The target is an HPt domain-containing protein from Eubacteriales, possibly a single domain of it.

Target sequence: MQRTDRAAFGISDFYEAVGGDLDEVIDRLEDLDMVKENLLDFSEDTAYAELTENLRKNDSKDAFRAAHTLKGICYTFGIGRLGDSAAAICEELRRGAFPTGEMTERLTKEYDLVIRAIGRLRDGR

Starting minibinder sequence: MRAEIRRLVEKARREAERAYRAFEREYDGSGELPSASKKHLRIVQSYFREAARLSDDPRRYRAIVSYVDVILAHPMALERKLRRLMAKIDELLA

Folding the sequences together gives this model.
């Protein structure tokens, strides 16, 4: 793929953009190519869409499962900011409460940030 | 790689392949990994946890345990993830 006149966007740039921890991920997975491939797979993940749909439907059990899945994936791949927003929602649902508008806005903001960064990683720019 | 650890990793490789074959045979497109695949993947983890306990450099074996956790918890791209698991184990045996 021909690059633009911008500098290449790599895994290190991804973790800076999302406020994540590359060193933690390398300690866990020990393979940068494995990390990259799974980050690209992340954009195909349905946990975020399921979380938002089940919150809209007031389905707390399925929303909890989706939030817990999203949290786990995020922590596995060092995406701690998005993971924390999912964890907060997961905690509210566990208590029998629904997340506030502020909590869901933060989740959406952090998710969009990650998805945009994955797009840049895929394109290399 | 010590012979004892190598034998554990070889057993795990066969279990990973059984998980993949169970997936090919039983996956219904629901997004849920088949029960047989999950069972074999948990056995993969058991072998790699033991390999880690025996190893002077356990991180590479714990990385496989972590990746199986990803597969079990995250039902996306399951065929690709199972193939990557087998490929990663093959790299350890090379």

All structures and binding effects here are computed rather than measured, and may be mistaken.

In step 1, the binder mutation Y67L is predicted to impair binding relative to the starting design, which serves as the template until a variant surpasses it. Y67, in binder helix 3, rests against target M34. With leucine there, the complex cannot be modelled reliably, so the new contacts are unknown. A smaller side chain that is still hydrophobic appears not to be enough at this position.

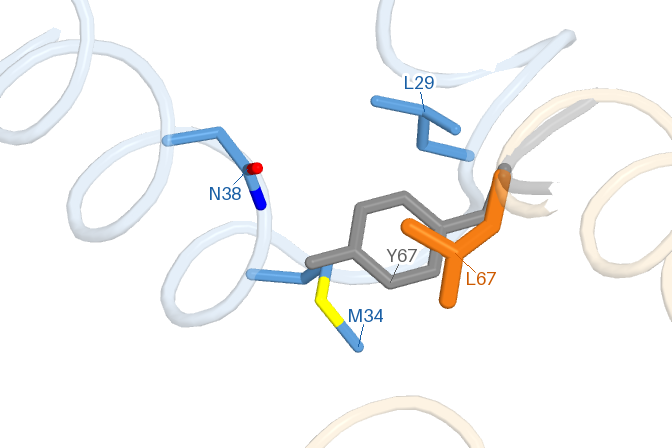
Y67L overlaid on the template's pose near target L29, M34 and N38, with the old side chain in gray, the new one in orange and target residues in blue. Here and below, any dashes link polar atoms that lie close in one sampled model; a bond that most other predictions lack is treated as absent in the text.

Step 2, A73N+R80H, underperforms in silico. A73, in helix 3, has no consistent contact with the target, whereas R80, in helix 4, forms salt bridges with target D41 and E44. The variant's placement is uncertain. Histidine is shorter than arginine and mostly uncharged, so losing those bridges is a plausible cause, although A73N may contribute.

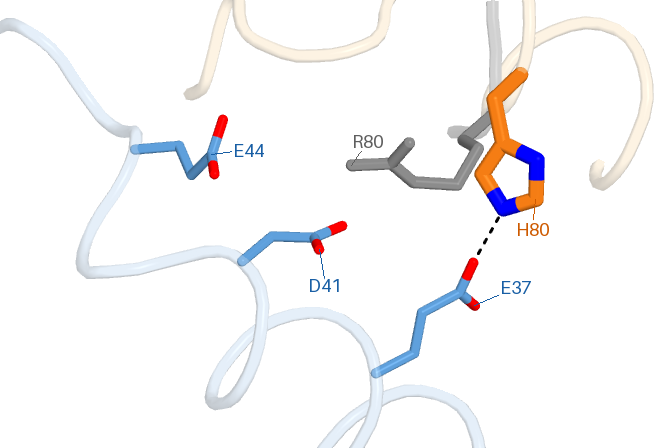
R80H with target E37, D41 and E44.

With R80S+R84L in step 3, the modelled interaction gets weaker. In the template, these two helix 4 arginines pair with an acidic stretch of target helix, R80 with D41 and E44, and R84 with E37 and D41. Neither serine nor leucine can balance those charges, which may be why no dependable binding geometry emerges.

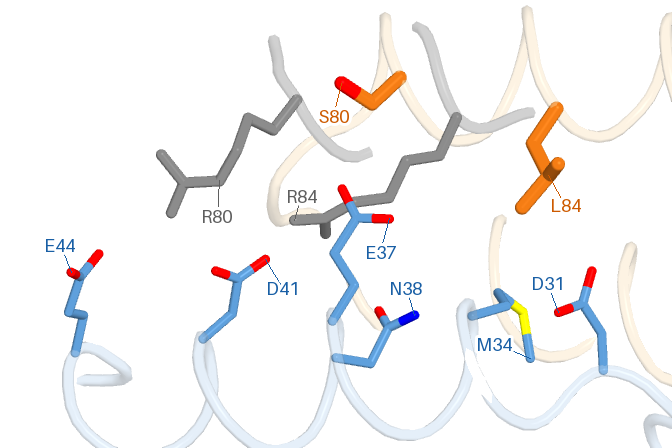
R80S and R84L with target D31, M34, E37, N38, D41 and E44.

The step 4 variant, R59Y+A73R, is predicted to bind more weakly. Both positions lie in helix 3, where R59 only grazes target E30 and A73 has no regular partner. The variant does not settle into a clear position on the target, and the sparse original contacts do not explain the decline.

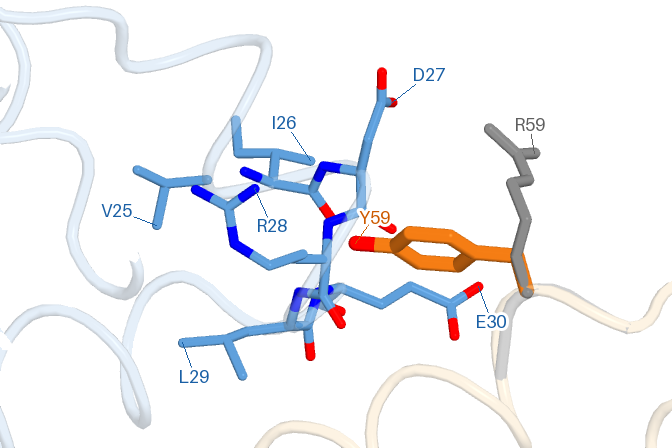
R59Y overlaid on the template's pose, beside target residues V25 through E30.

R59W+K81R, in step 5, is predicted to impair binding. Binder R59 makes only marginal contact with target E30, as does K81, in helix 4, with target N38 and D41. The modelled complex is again too uncertain to interpret. As in step 4, an aromatic ring replaces a positive charge near E30, but the accompanying mutation prevents a firm attribution.

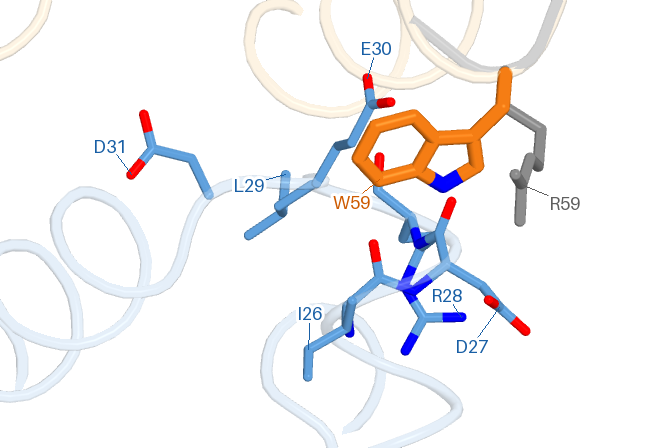
R59W overlaid on the template's pose, beside target residues I26 through D31.

In step 6, A77K+K81Q outperforms the template in silico and replaces it. A77, in the loop between helices 3 and 4, touches target D41. K77 keeps that contact and also reaches target E44, forming a salt bridge. Q81 turns the lysine's marginal contact into a hydrogen bond with target N38. Nearby, binder M76 gains contact with N38, and R80 fits more closely against D41. Both mutations suit their partners, a cation for a carboxylate and an amide for an amide, and their contributions cannot be separated.

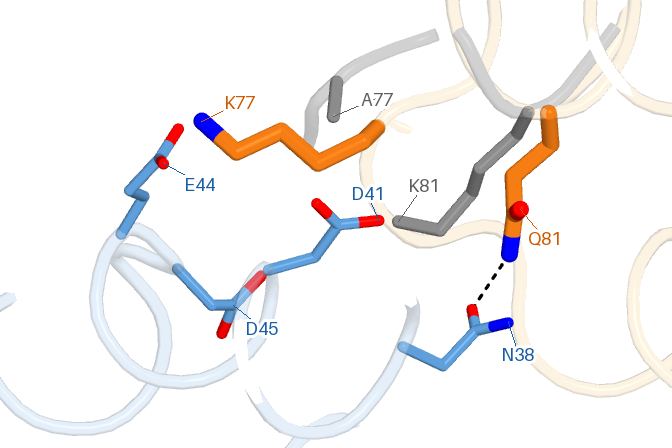
A77K and K81Q with target N38, D41, E44 and D45.

Y67N, in step 7, is predicted to improve binding by a large margin and is carried forward. Asparagine lies against target M34 just as tyrosine does, so the visible differences are elsewhere. Binder R62 gains a salt bridge with target E30, V70 trades contact with target T76 for M34, and K88 gains a salt bridge with target E37. R84 loses its own bridge to E37, and R80 loses some packing against D41. A compact polar residue may let helix 3 seat better on the target. Smaller size alone is an unlikely explanation, given the result with leucine in step 1.

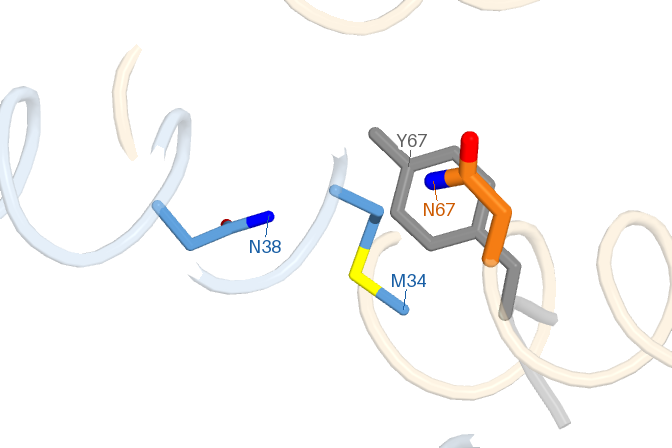
Y67N with target M34 and N38.

Step 8 introduces H74F+L78P, and the modelled interaction gets stronger, making this variant the template. By this stage H74, in the binder loop, lies against target G72, I73 and T76 and hydrogen bonds to T76. Phenylalanine covers the same residues without that bond, and its nonpolar ring may better match this largely hydrophobic patch. Position 78 has no persistent target contact as either leucine or proline, though proline could stabilize the start of helix 4. Binder M76 adds contact with target D41, and R84 recovers its salt bridge with target E37. Either mutation could account for the gain.

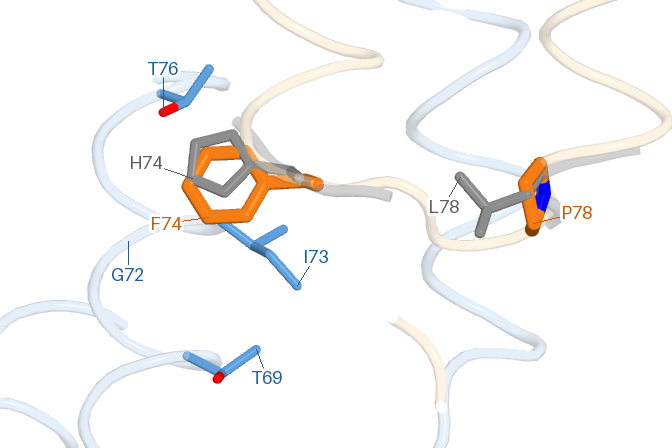
H74F and L78P with target T69, G72, I73 and T76.

R84L on its own, in step 9, is predicted to bind much more weakly. Leucine still touches target E37 but cannot maintain the arginine's salt bridges with E37 and D41. Binder R80 shifts its bridge from target E44 to E37, Q81 loses its hydrogen bond to N38, and V70 leaves M34 as K88 contacts it. Binder R84 therefore appears both to offset the acidic surface and to keep its neighbours aligned with their partners.

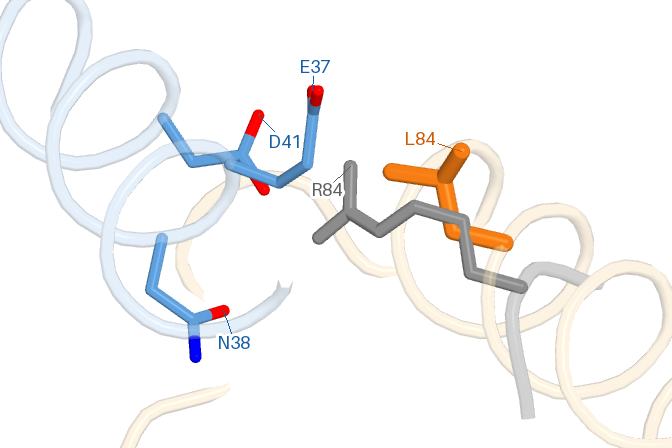
R84L with target E37, N38 and D41.

In step 10, M76Y underperforms markedly in silico. From the binder loop, M76 nestles among target N38, D41, F42, D45 and I73. Tyrosine retains D41, D45 and I73 but loses N38 and F42, and the hydrogen bond from binder Q81 to N38 also disappears. The likely reason is shape: flexible methionine can follow a recess that a broad, rigid ring cannot.

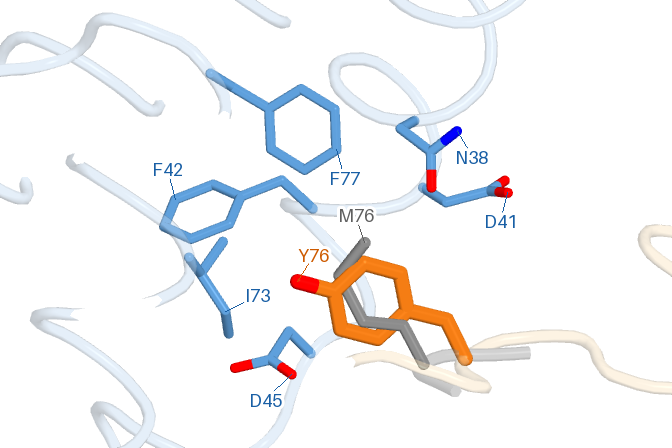
M76Y with target N38, D41, F42, D45, I73 and F77.

The modelled interaction gets weaker with A63L in step 11. A63, in helix 3, only brushes target L29, E30 and D31. Leucine makes fuller contact with E30 and D31, but packing is lost between binder R62 and target E30, binder S66 and target L29, and binder F74 and target T76. The added bulk probably holds helix 3 away from the target while placing a hydrophobic group against acidic residues.

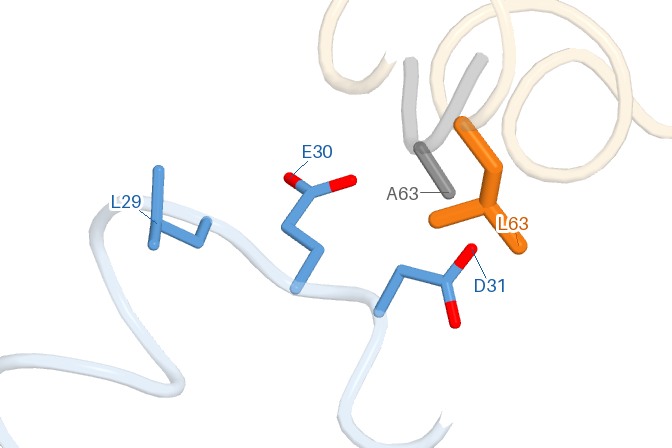
A63L with target L29, E30 and D31.

Step 12, R62L, is predicted to impair binding. R62 extends from helix 3 to lie along target E30 and form a salt bridge with it, whereas leucine hardly reaches that residue. With no other contact changes evident, the result suggests that this acidic target loop is best met by a long, positively charged side chain.

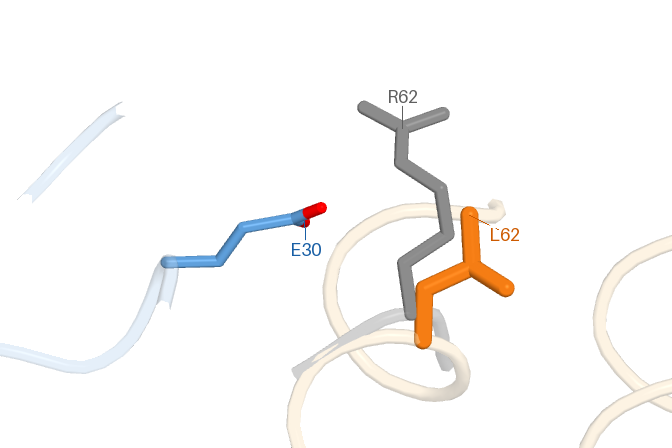
R62L with target E30.

N67W, in step 13, underperforms the template in silico. Tryptophan keeps the contact with target M34 and extends to N38. Binder V70 moves from M34 back to target T76, K88 comes against M34, and R62 loses both its packing and its salt bridge with target E30. This partly reverses the rearrangement of step 7, supporting the idea that a large ring here displaces helix 3 despite touching more of the target.

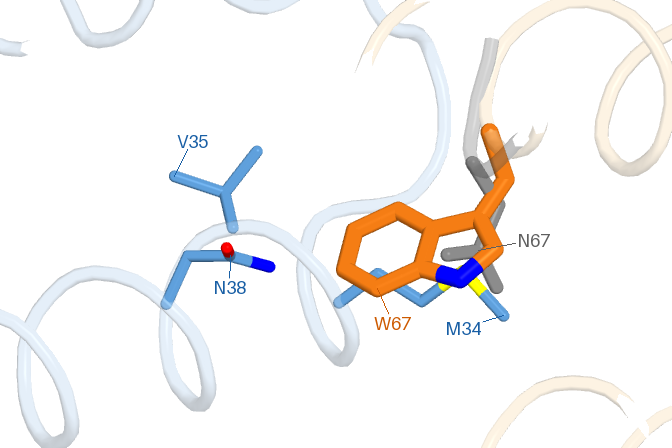
N67W with target M34, V35 and N38.

In step 14, R62H+K88F is predicted to impair binding severely. H62 no longer engages target E30. In helix 4, F88 gives up the lysine's salt bridge with target D31 and leans on M34 instead. Binder R84 gains a hydrogen bond to target N38, but Q81 loses its own, and binder S66 and V70 lose their packing with target L29 and M34, respectively. Removing both charged partners of the target's E30–D31 loop probably loosens this end of the interface.

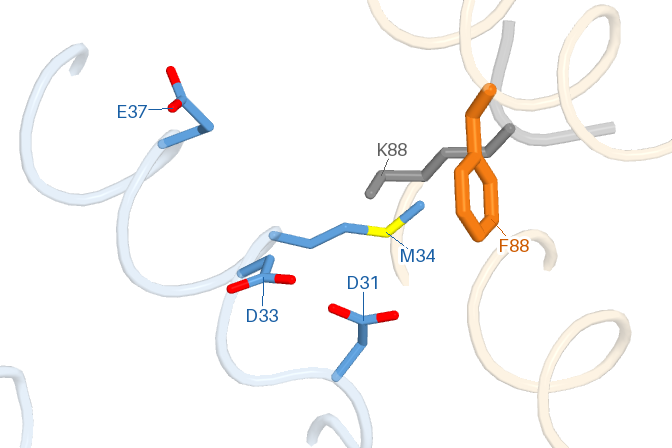
K88F with target D31, D33, M34 and E37.

The A63K+K88H variant of step 15 is predicted to bind more weakly. K63 reaches further than alanine and touches target D31, but forms no salt bridge. H88 exchanges the lysine's bridge to D31 for a hydrogen bond with target E37. As with A63L, binder R62 and S66 lose their close fit against target E30 and L29. Crowding at position 63 and the missing charge at position 88 are both plausible causes.

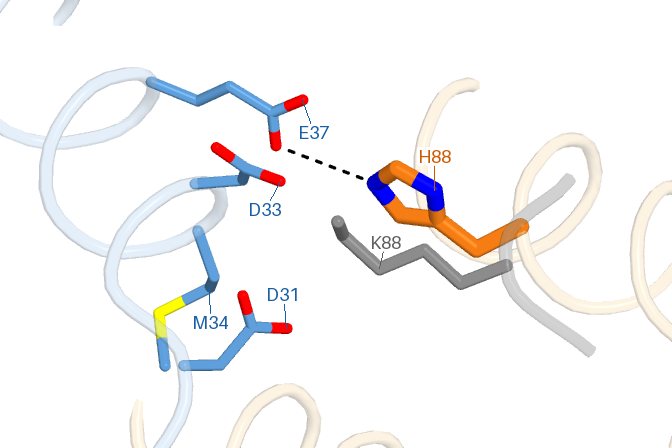
K88H with target D31, D33, M34 and E37.

With R59N+N67H in step 16, the modelled interaction gets weaker. N59, like the arginine, only skims target E30, and H67 keeps the asparagine's contact with target M34. However, binder R62 loses its packing and salt bridge with E30, and F74 loses contact with target T76. The R62 bridge is also absent with tyrosine or tryptophan at position 67, which suggests that even a small ring is unfavorable there, although R59N may share responsibility.

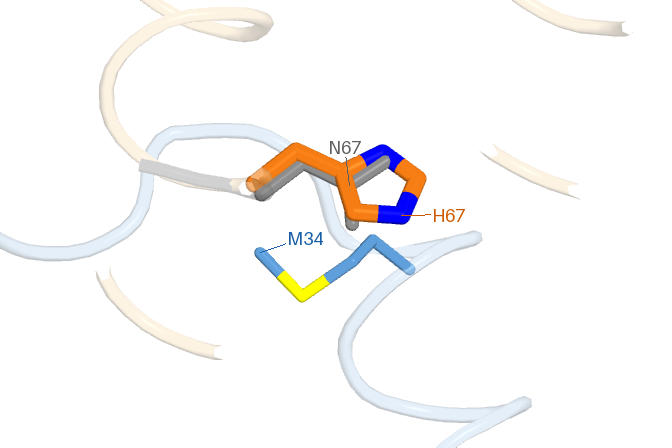
N67H with target M34.

S66N, in step 17, is predicted to bind more tightly and becomes the template. S66, in helix 3, touches target L29 and hydrogen bonds to its backbone. Asparagine preserves both interactions and adds hydrogen bonds to the backbone of target R28 and to E30. Its longer reach and its amide, which can both donate and accept hydrogen bonds, appear well suited to the exposed polar groups where this target helix turns into a loop.

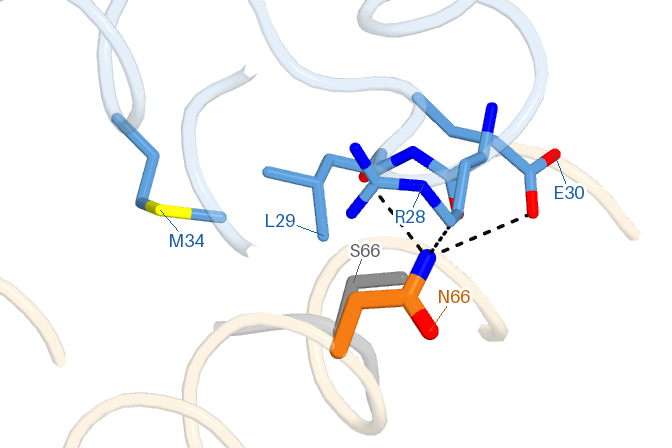
S66N with target R28, L29, E30 and M34.

Step 18, R80A+K88Q, underperforms in silico. Alanine removes the salt bridges from position 80 to target D41 and E44 and offers no lasting contact in return. Q88 still reaches target D31, but with a neutral hydrogen bond in place of a salt bridge. Binder A63 and V70 also lose contact with target E30 and M34, respectively. Reduced charge complementarity along helix 4 is the likely cause, though the share of each mutation is unresolved.

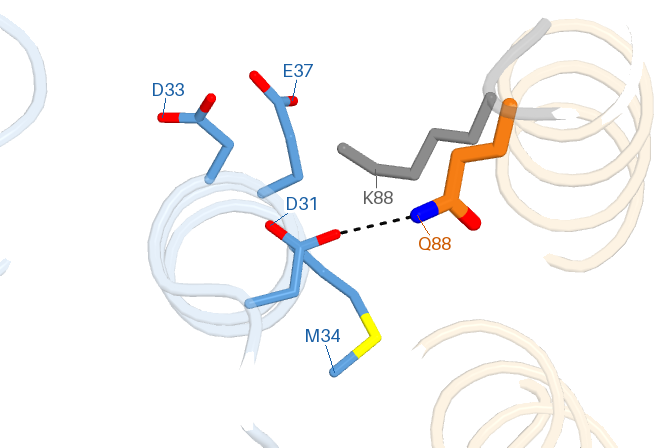
K88Q with target D31, D33, M34 and E37.

The best design overall is the step 17 variant, which carries S66N+Y67N+H74F+A77K+L78P+K81Q. It is predicted to bind much more tightly than the starting design, and its interface is modelled with confidence.

Final minibinder sequence: MRAEIRRLVEKARREAERAYRAFEREYDGSGELPSASKKHLRIVQSYFREAARLSDDPRRYRAIVNNVDVILAFPMKPERQLRRLMAKIDELLA

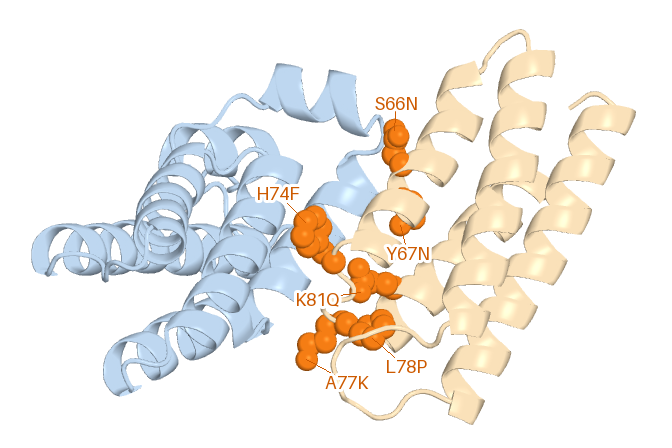
The final complex, with the target in pale blue, the binder in pale orange and the side chains that differ from the start as orange spheres.

For this target, the predictions favor long, positively charged side chains along its acidic surface. Binder R84 pairs with target E37 and D41, and binder R62 with target E30, and replacing either alone with leucine is predicted to impair binding. Binder K77 pairs with target E44, R80 with D41 and E44, K88 with D31 and, in the final design, R59 with E30. The evidence for these is less direct, because each was changed only alongside another mutation.

Between the charges, the predictions favor neutral amides and closely fitted nonpolar groups. Binder N66 hydrogen bonds to the target's R28–E30 turn, Q81 does so to target N38, and compact N67 sits against target M34. Flexible binder M76 fits beside target F42 and I73, V70 meets target M34 and F77, and F74 covers target G72, I73 and T76. Support for F74 is shared with P78, and support for Q81 with K77.

The computed results argue against enlarging binder A63, placing rings or leucine at position 67, putting tyrosine at position 76, and removing the positive charges that face the target's acidic residues. Extra local contact from a bulky side chain is disfavored when it costs the salt bridges and close packing around it.